Researcher: The target is a bacterial corrinoid adenosyltransferase: MIKGLIQVYTGGGKGKTTAALGLALRAVGRNMKVLIVQFMKKWDYGELHSVKLIPNITLETFGTKEFVYKGKAKKIDYEEAKNAFSFGIEGMQSGDYDIVIFDELNMALYYELLDLKEVVEKLKRKPDNVEVVITGRRAPEEIIEIADLVTEMKEIKHPYQKGIEARRGIEY

The starting binder is: MSEEEKKRERRKKIVLAVLALKLEALGKKKLAKEVYMKIKEDNISLEEVKKAAKKKNPNYFKDVKDEEKVRHQVHYILN

Here is the predicted structure of the unmutated complex.
Amino acid sequence: MIKGLIQVYTGGGKGKTTAALGLALRAVGRNMKVLIVQFMKKWDYGELHSVKLIPNITLETFGTKEFVYKGKAKKIDYEEAKNAFSFGIEGMQSGDYDIVIFDELNMALYYELLDLKEVVEKLKRKPDNVEVVITGRRAPEEIIEIADLVTEMKEIKHPYQKGIEARRGIEY
Amino acid sequence: MSEEEKKRERRKKIVLAVLALKLEALGKKKLAKEVYMKIKEDNISLEEVKKAAKKKNPNYFKDVKDEEKVRHQVHYILN
Repeated sequence: MIKGLIQVYTGGGKGKTTAALGLALRAVGRNMKVLIVQFMKKWDYGELHSVKLIPNITLETFGTKEFVYKGKAKKIDYEEAKNAFSFGIEGMQSGDYDIVIFDELNMALYYELLDLKEVVEKLKRKPDNVEVVITGRRAPEEIIEIADLVTEMKEIKHPYQKGIEARRGIEY
Repeated sequence: MSEEEKKRERRKKIVLAVLALKLEALGKKKLAKEVYMKIKEDNISLEEVKKAAKKKNPNYFKDVKDEEKVRHQVHYILN
């Protein structure tokens, strides 16, 4: 039984979700089971299709197809974030998964869609044998404090500066 | 926030303003308003950013007719 840790991928640079997906790929290669819960990402991303080819990855997306704005979140935005978090915590406690990825949870917390104290307390109740990964550009200090590994993705250069648009299969 | 990070965030908002202006020109006023709201989140002058955006290449975003692609562009630039 491997001791599970809490990892946080944060920062303004690209790589946060991709790193989590890369971890999932490695883990299923060792016969581990991965749950991915995506917050605020109800748009069509390539991983939604990839996981259908991979039997040990479960991916569920929550949110709407509209943007969330700080201070102007709609009732549905709160409901979807609460459903996403509850789904992930139930998976974390279920004994069914070796790794649970809360993709964009940091941003759901930034938009105040969830109670930060409650989220931290429930994450601290993680079973010893479960790995938790939390992503999003604006990790709260309280999330960083409970984490065992924190990686900041720093943007050095970005293609939008040259007018290059998001590309199907690479950014989505 | 470092000086470099502030400049980077400002540049991102200028590019989003190019997108929003283009959406307005296509009559997509509701979606343009949503992009303007994302710009305003960080206490950046919308008027200043729009002025800078008007000096940018008008072909900056070629495929703005598909709403979901626009949302992917905004996410790609901001995250």

Modeller: All structures and binding effects here are computed rather than measured, so they may be mistaken.

Researcher: Quick sanity check on H72L in the binder: gain, loss, or wash?

Modeller: A predicted wash, so the starting design remains the current lead. H72, in helix 4, rests against target Y45 and Y172 and hydrogen-bonds to the backbone of target D44. Leucine gives up that bond but keeps both tyrosines and adds target W43. The extra nonpolar contact may offset the missing bond and some losses elsewhere.

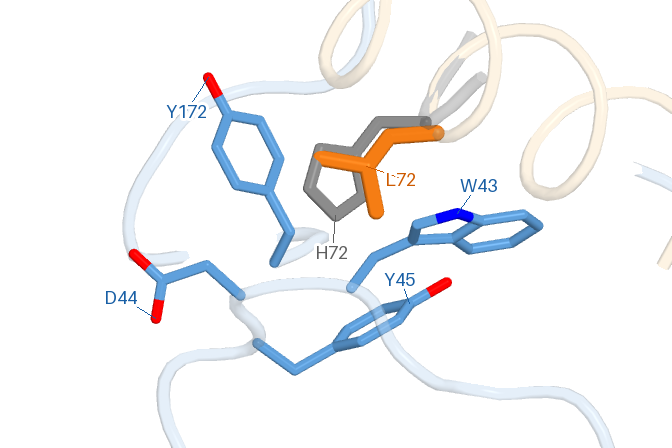
H72L, with the old side chain gray, the new one orange, and target W43, D44, Y45 and Y172 blue. These views use one predicted model apiece and draw its polar contacts as dashes; the text follows the consensus of the predictions, so the two can differ.

Researcher: Would E67M tighten or loosen the grip on the target?

Modeller: Loosen it, by prediction. Neither side chain at this helix 4 position holds a steady contact with the target. Elsewhere, the losses include binder D42's salt bridge to target R138, but nothing local explains why.

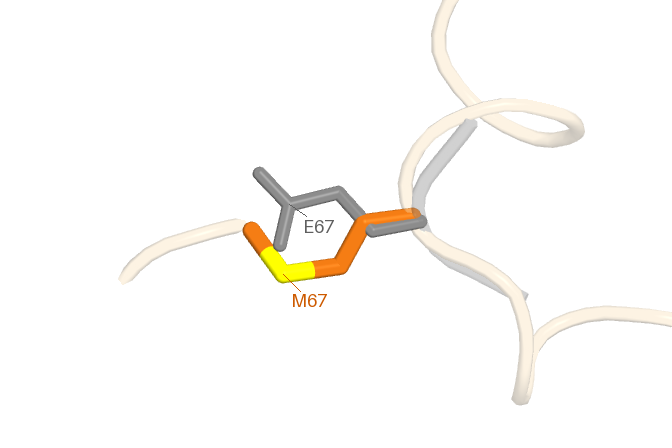
E67M, with no target residue near enough to draw.

Researcher: What happens to binding if we go with E41Q+D63R+Q73E+Y76Q?

Modeller: Predicted binding gets far weaker, and the candidate has no reliable placement. Binder loop residues E41 and D63 only graze the target, whereas Q73 and Y76 in helix 4 both lie against target E165 and A166. An acid beside that glutamate or the loss of the aromatic ring could hurt, but the effects can't be separated.

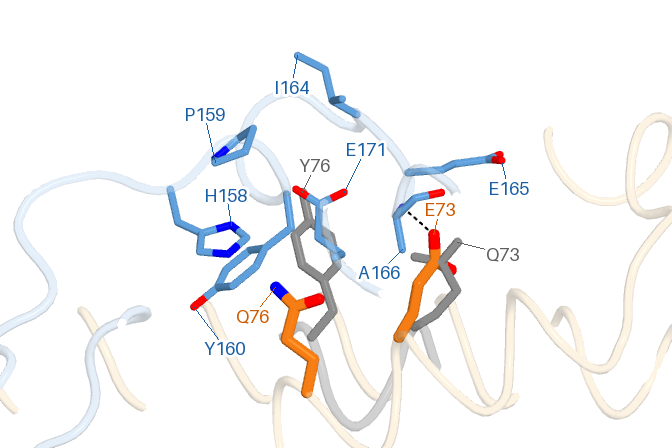
Y76Q and Q73E with target H158, Y160, I164, E165, A166 and E171.

Researcher: Give me a call on Q73K: keep, cut, or indifferent?

Modeller: Cut; modelled binding worsens sharply, leaving no trustworthy complex. Binder Q73 hydrogen-bonds to target E165 and the backbone of target A166. Lysine might seem a natural partner for glutamate, but the site may need a neutral amide that can both donate and accept hydrogen bonds.

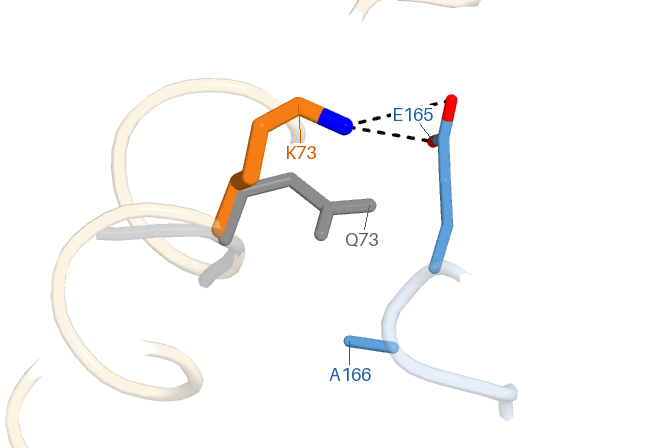
Q73K with target E165 and A166.

Researcher: Does R71V reduce how well the binder holds on?

Modeller: Yes, the predicted hold is greatly reduced. R71, in helix 4, stretches along target W43, K65, E66 and F67, bonding to the K65 backbone. The valine candidate can't be placed with confidence. Its short, branched side chain probably can't span that surface, and it is also less suited to a helix.

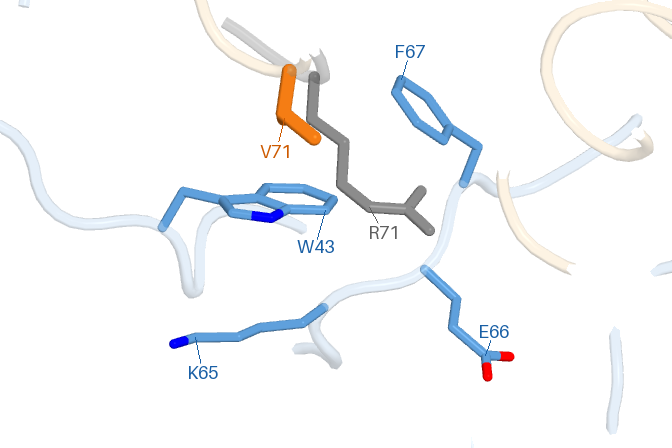
R71V with target W43, K65, E66 and F67.

Researcher: Claim: R71W makes a better binder than the current lead. Agree or disagree?

Modeller: Agree, it is predicted to bind better and becomes the current lead. Tryptophan loses the bond to target K65 but keeps target W43 and F67, reaches target M40 and hydrogen-bonds to target Y45. A broad ring plausibly fills this largely aromatic patch better than arginine, and far better than valine.

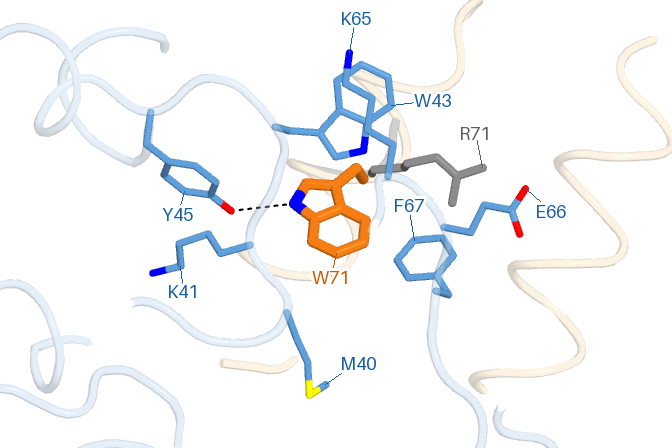
R71W with target M40, W43, Y45, K65, E66 and F67.

Researcher: Quick check on F61N+K62H+W71L+H72L: gain, loss, or wash?

Modeller: A large predicted loss, with no dependable bound structure. In the current lead's loop, F61 skims the target and K62 bonds through its backbone to target E165, while binder W71 and H72 meet the aromatic patch. Removing the tryptophan is a reasonable suspect, though the other replacements may contribute.

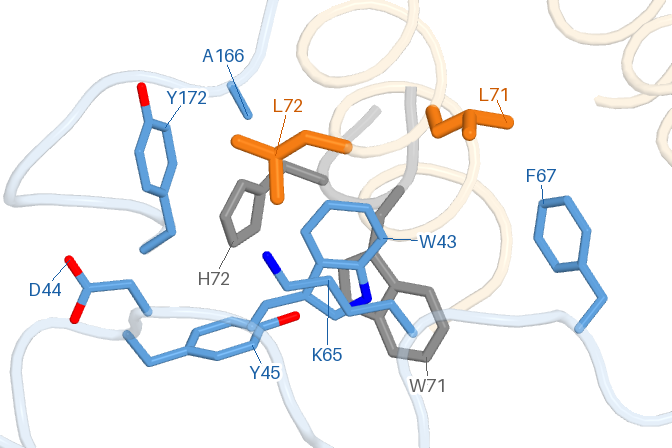
W71L and H72L with target W43, Y45, F67 and Y172.

Researcher: Would Y76K tighten or loosen the grip?

Modeller: Loosen it severely, in the prediction, and no clear binding mode emerges. Binder Y76 nestles among target H158, I164, E165, A166 and E171. Despite the nearby acids, a flexible charged chain probably can't replace the ring's flat packing surface.

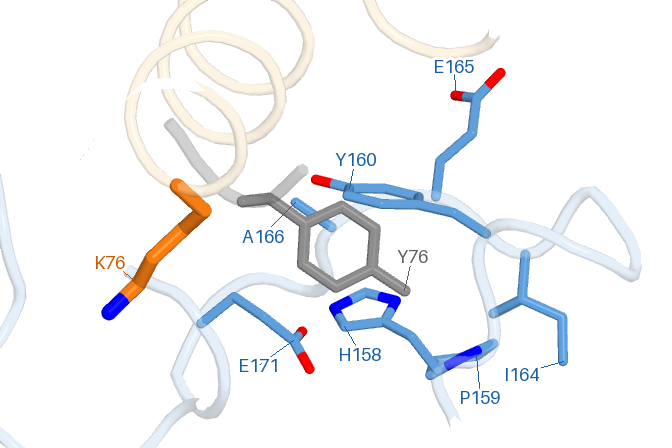
Y76K with target H158, I164, E165, A166 and E171.

Researcher: What happens to binding with H75V?

Modeller: It is expected to get weaker. H75, in helix 4, leans on target F67, whereas valine merely brushes target Y45. Binder W71 also loses its contact with target M40, so the histidine may help support the neighbouring packing.

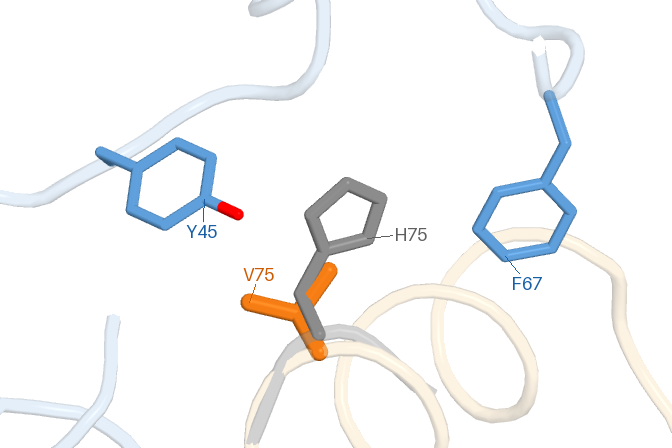
H75V with target Y45 and F67.

Researcher: Your call on D63N: keep, cut, or indifferent?

Modeller: Keep; computed binding improves, and it joins R71W in the current lead. Binder D63 hardly reaches target E165, but asparagine settles against it and makes a hydrogen bond through its own backbone. Binder F61 also closes onto target G163. Removing a negative charge probably lets this loop approach the glutamate.

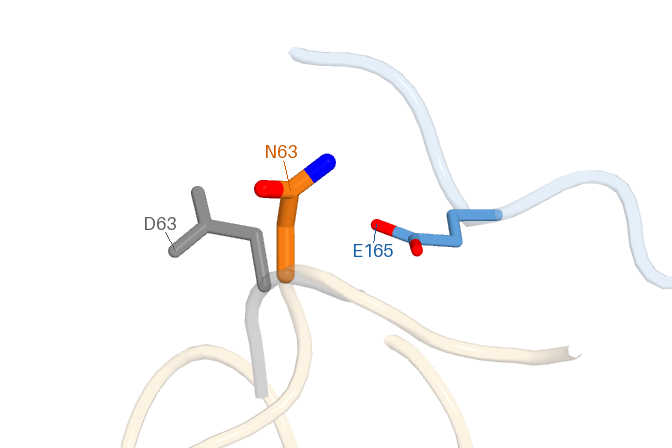
D63N with target E165.

Researcher: Does R11E+Y60L+N63D+Y76F reduce the hold?

Modeller: Yes, the modelled hold falls steeply, and the placement is uncertain. This candidate restores the acid near target E165 and changes binder Y60, a loop residue bonded to the backbone of target Q161. It also reverses the charge of binder R11, at the interface's edge in helix 1, and removes binder Y76's hydroxyl. No single replacement can be blamed for the whole drop.

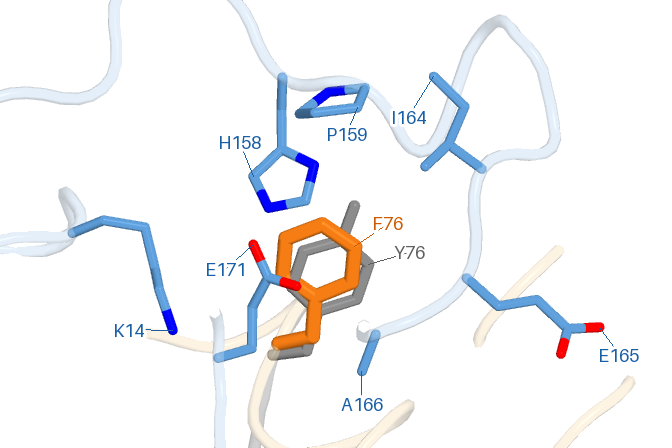
Y76F with target K14, H158, I164, E165, A166 and E171.

Researcher: Claim: E34Q beats the current lead. Agree or disagree?

Modeller: Disagree; predicted binding is about equal, so it isn't adopted. Either side chain at this helix 2 position lies against target F67. A backbone hydrogen bond to target Y69 disappears, apparently at little cost.

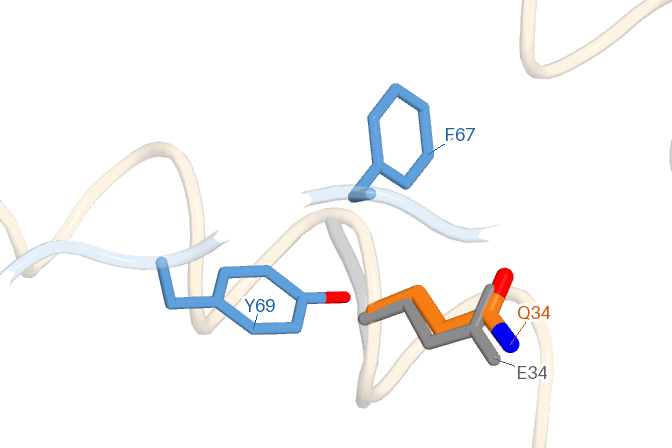
E34Q with target F67 and Y69.

Researcher: Sanity check on H72R: gain, loss, or wash?

Modeller: A heavy loss is predicted, without a credible complex. Binder H72 sits against target Y45 and Y172. Since leucine is tolerated in the starting design, the trouble may be arginine's length and charge rather than the missing ring.

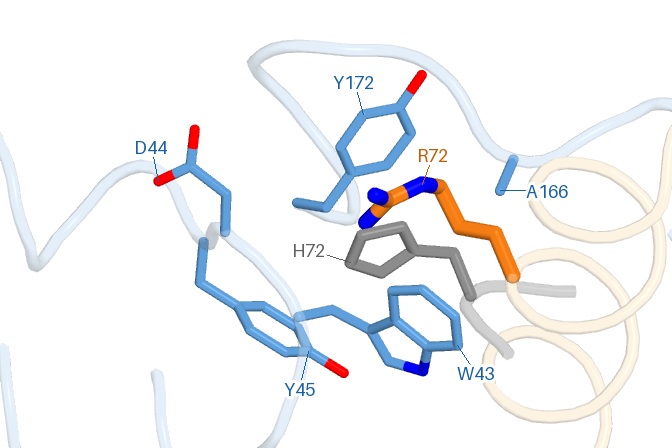
H72R with target W43, D44, Y45, A166 and Y172.

Researcher: Would D42S+F61V+K62R+I77Q tighten or loosen the grip?

Modeller: The expected grip is far looser, and the new contacts can't be read reliably. In the current lead, loop residues D42, F61 and K62 engage target R138, G163 and E165 respectively, and I77 in helix 4 touches target Y160. Losing the salt bridge to target R138 or making a nonpolar contact polar could each matter, but neither is isolated.

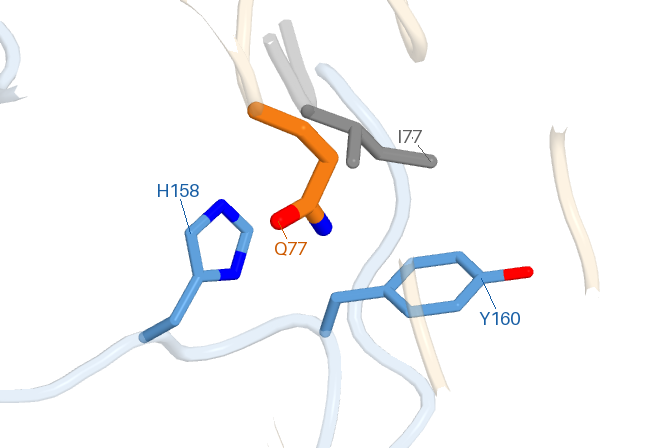
I77Q with target H158 and Y160.

Researcher: What happens if we go with R11K+E34Q+E67M+Y76F?

Modeller: Predicted binding improves, and the whole set enters the current lead. Binder K11 rests on target Y160, which arginine only skims. Binder Q34 keeps the contacts with target F67 and Y69, and binder M67 extends from target W43 to F67. Binder F76 preserves the ring's packing and adds target I164, suggesting the hydroxyl is dispensable.

The credit belongs to the group. Alone, E34Q is neutral and E67M is unfavorable in earlier leads, so methionine's value may depend on neighbours such as binder W71.

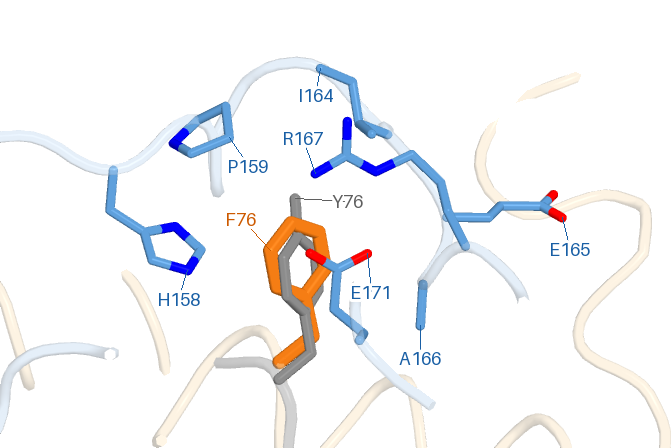
Y76F with target H158, I164, E165, A166, R167 and E171.

Researcher: Give me a call on H72V: keep, cut, or indifferent?

Modeller: Cut; computed binding is much worse, with no convincing placement. Valine is nonpolar like leucine, but is shorter and branches nearer the backbone. It may fail to reach target Y45 and Y172 as histidine and leucine do.

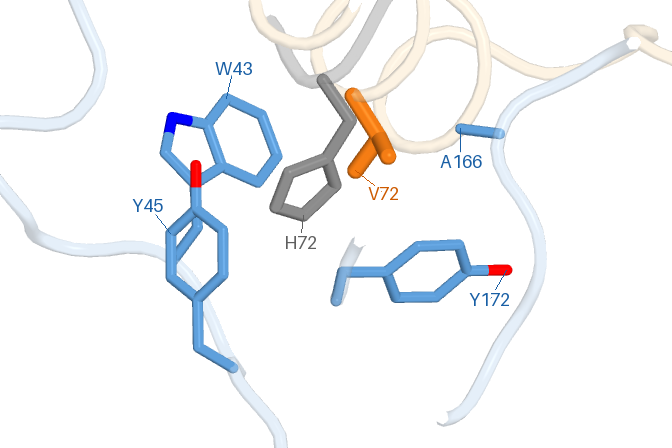
H72V with target W43, Y45, A166 and Y172.

Researcher: Which design comes out best overall?

Modeller: The one carrying R11K+E34Q+D63N+E67M+R71W+Y76F. Its interface is confidently modelled, and it is predicted to bind far better than the start: MSEEEKKRERKKKIVLAVLALKLEALGKKKLAKQVYMKIKEDNISLEEVKKAAKKKNPNYFKNVKDMEKVWHQVHFILN

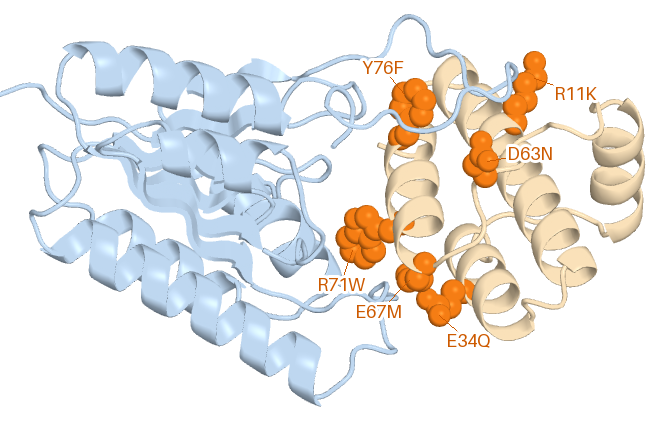
The final complex, with the target pale blue, the binder pale orange and side chains that differ from the start as orange spheres.

Researcher: So what does this target want from a binder?

Modeller: The predictions favor an interface built around binder helix 4. Position 71 does best with a large aromatic against target M40, W43 and F67, and position 76 with phenylalanine or tyrosine beside target H158 and A166. Histidine or leucine suits binder position 72, glutamine suits 73, and histidine suits 75. In the preceding loop, a neutral amide at 63 is favored next to target E165. Helix 1 adds support at target Y160, and helix 2 at target F67 and Y69.

On the binder, the predictions argue against valine at 71, 72 or 75, arginine at 72, aspartate at 63, and lysine at 73 or 76, however inviting the nearby target acids look. Methionine at 67 is favored only as part of a combination.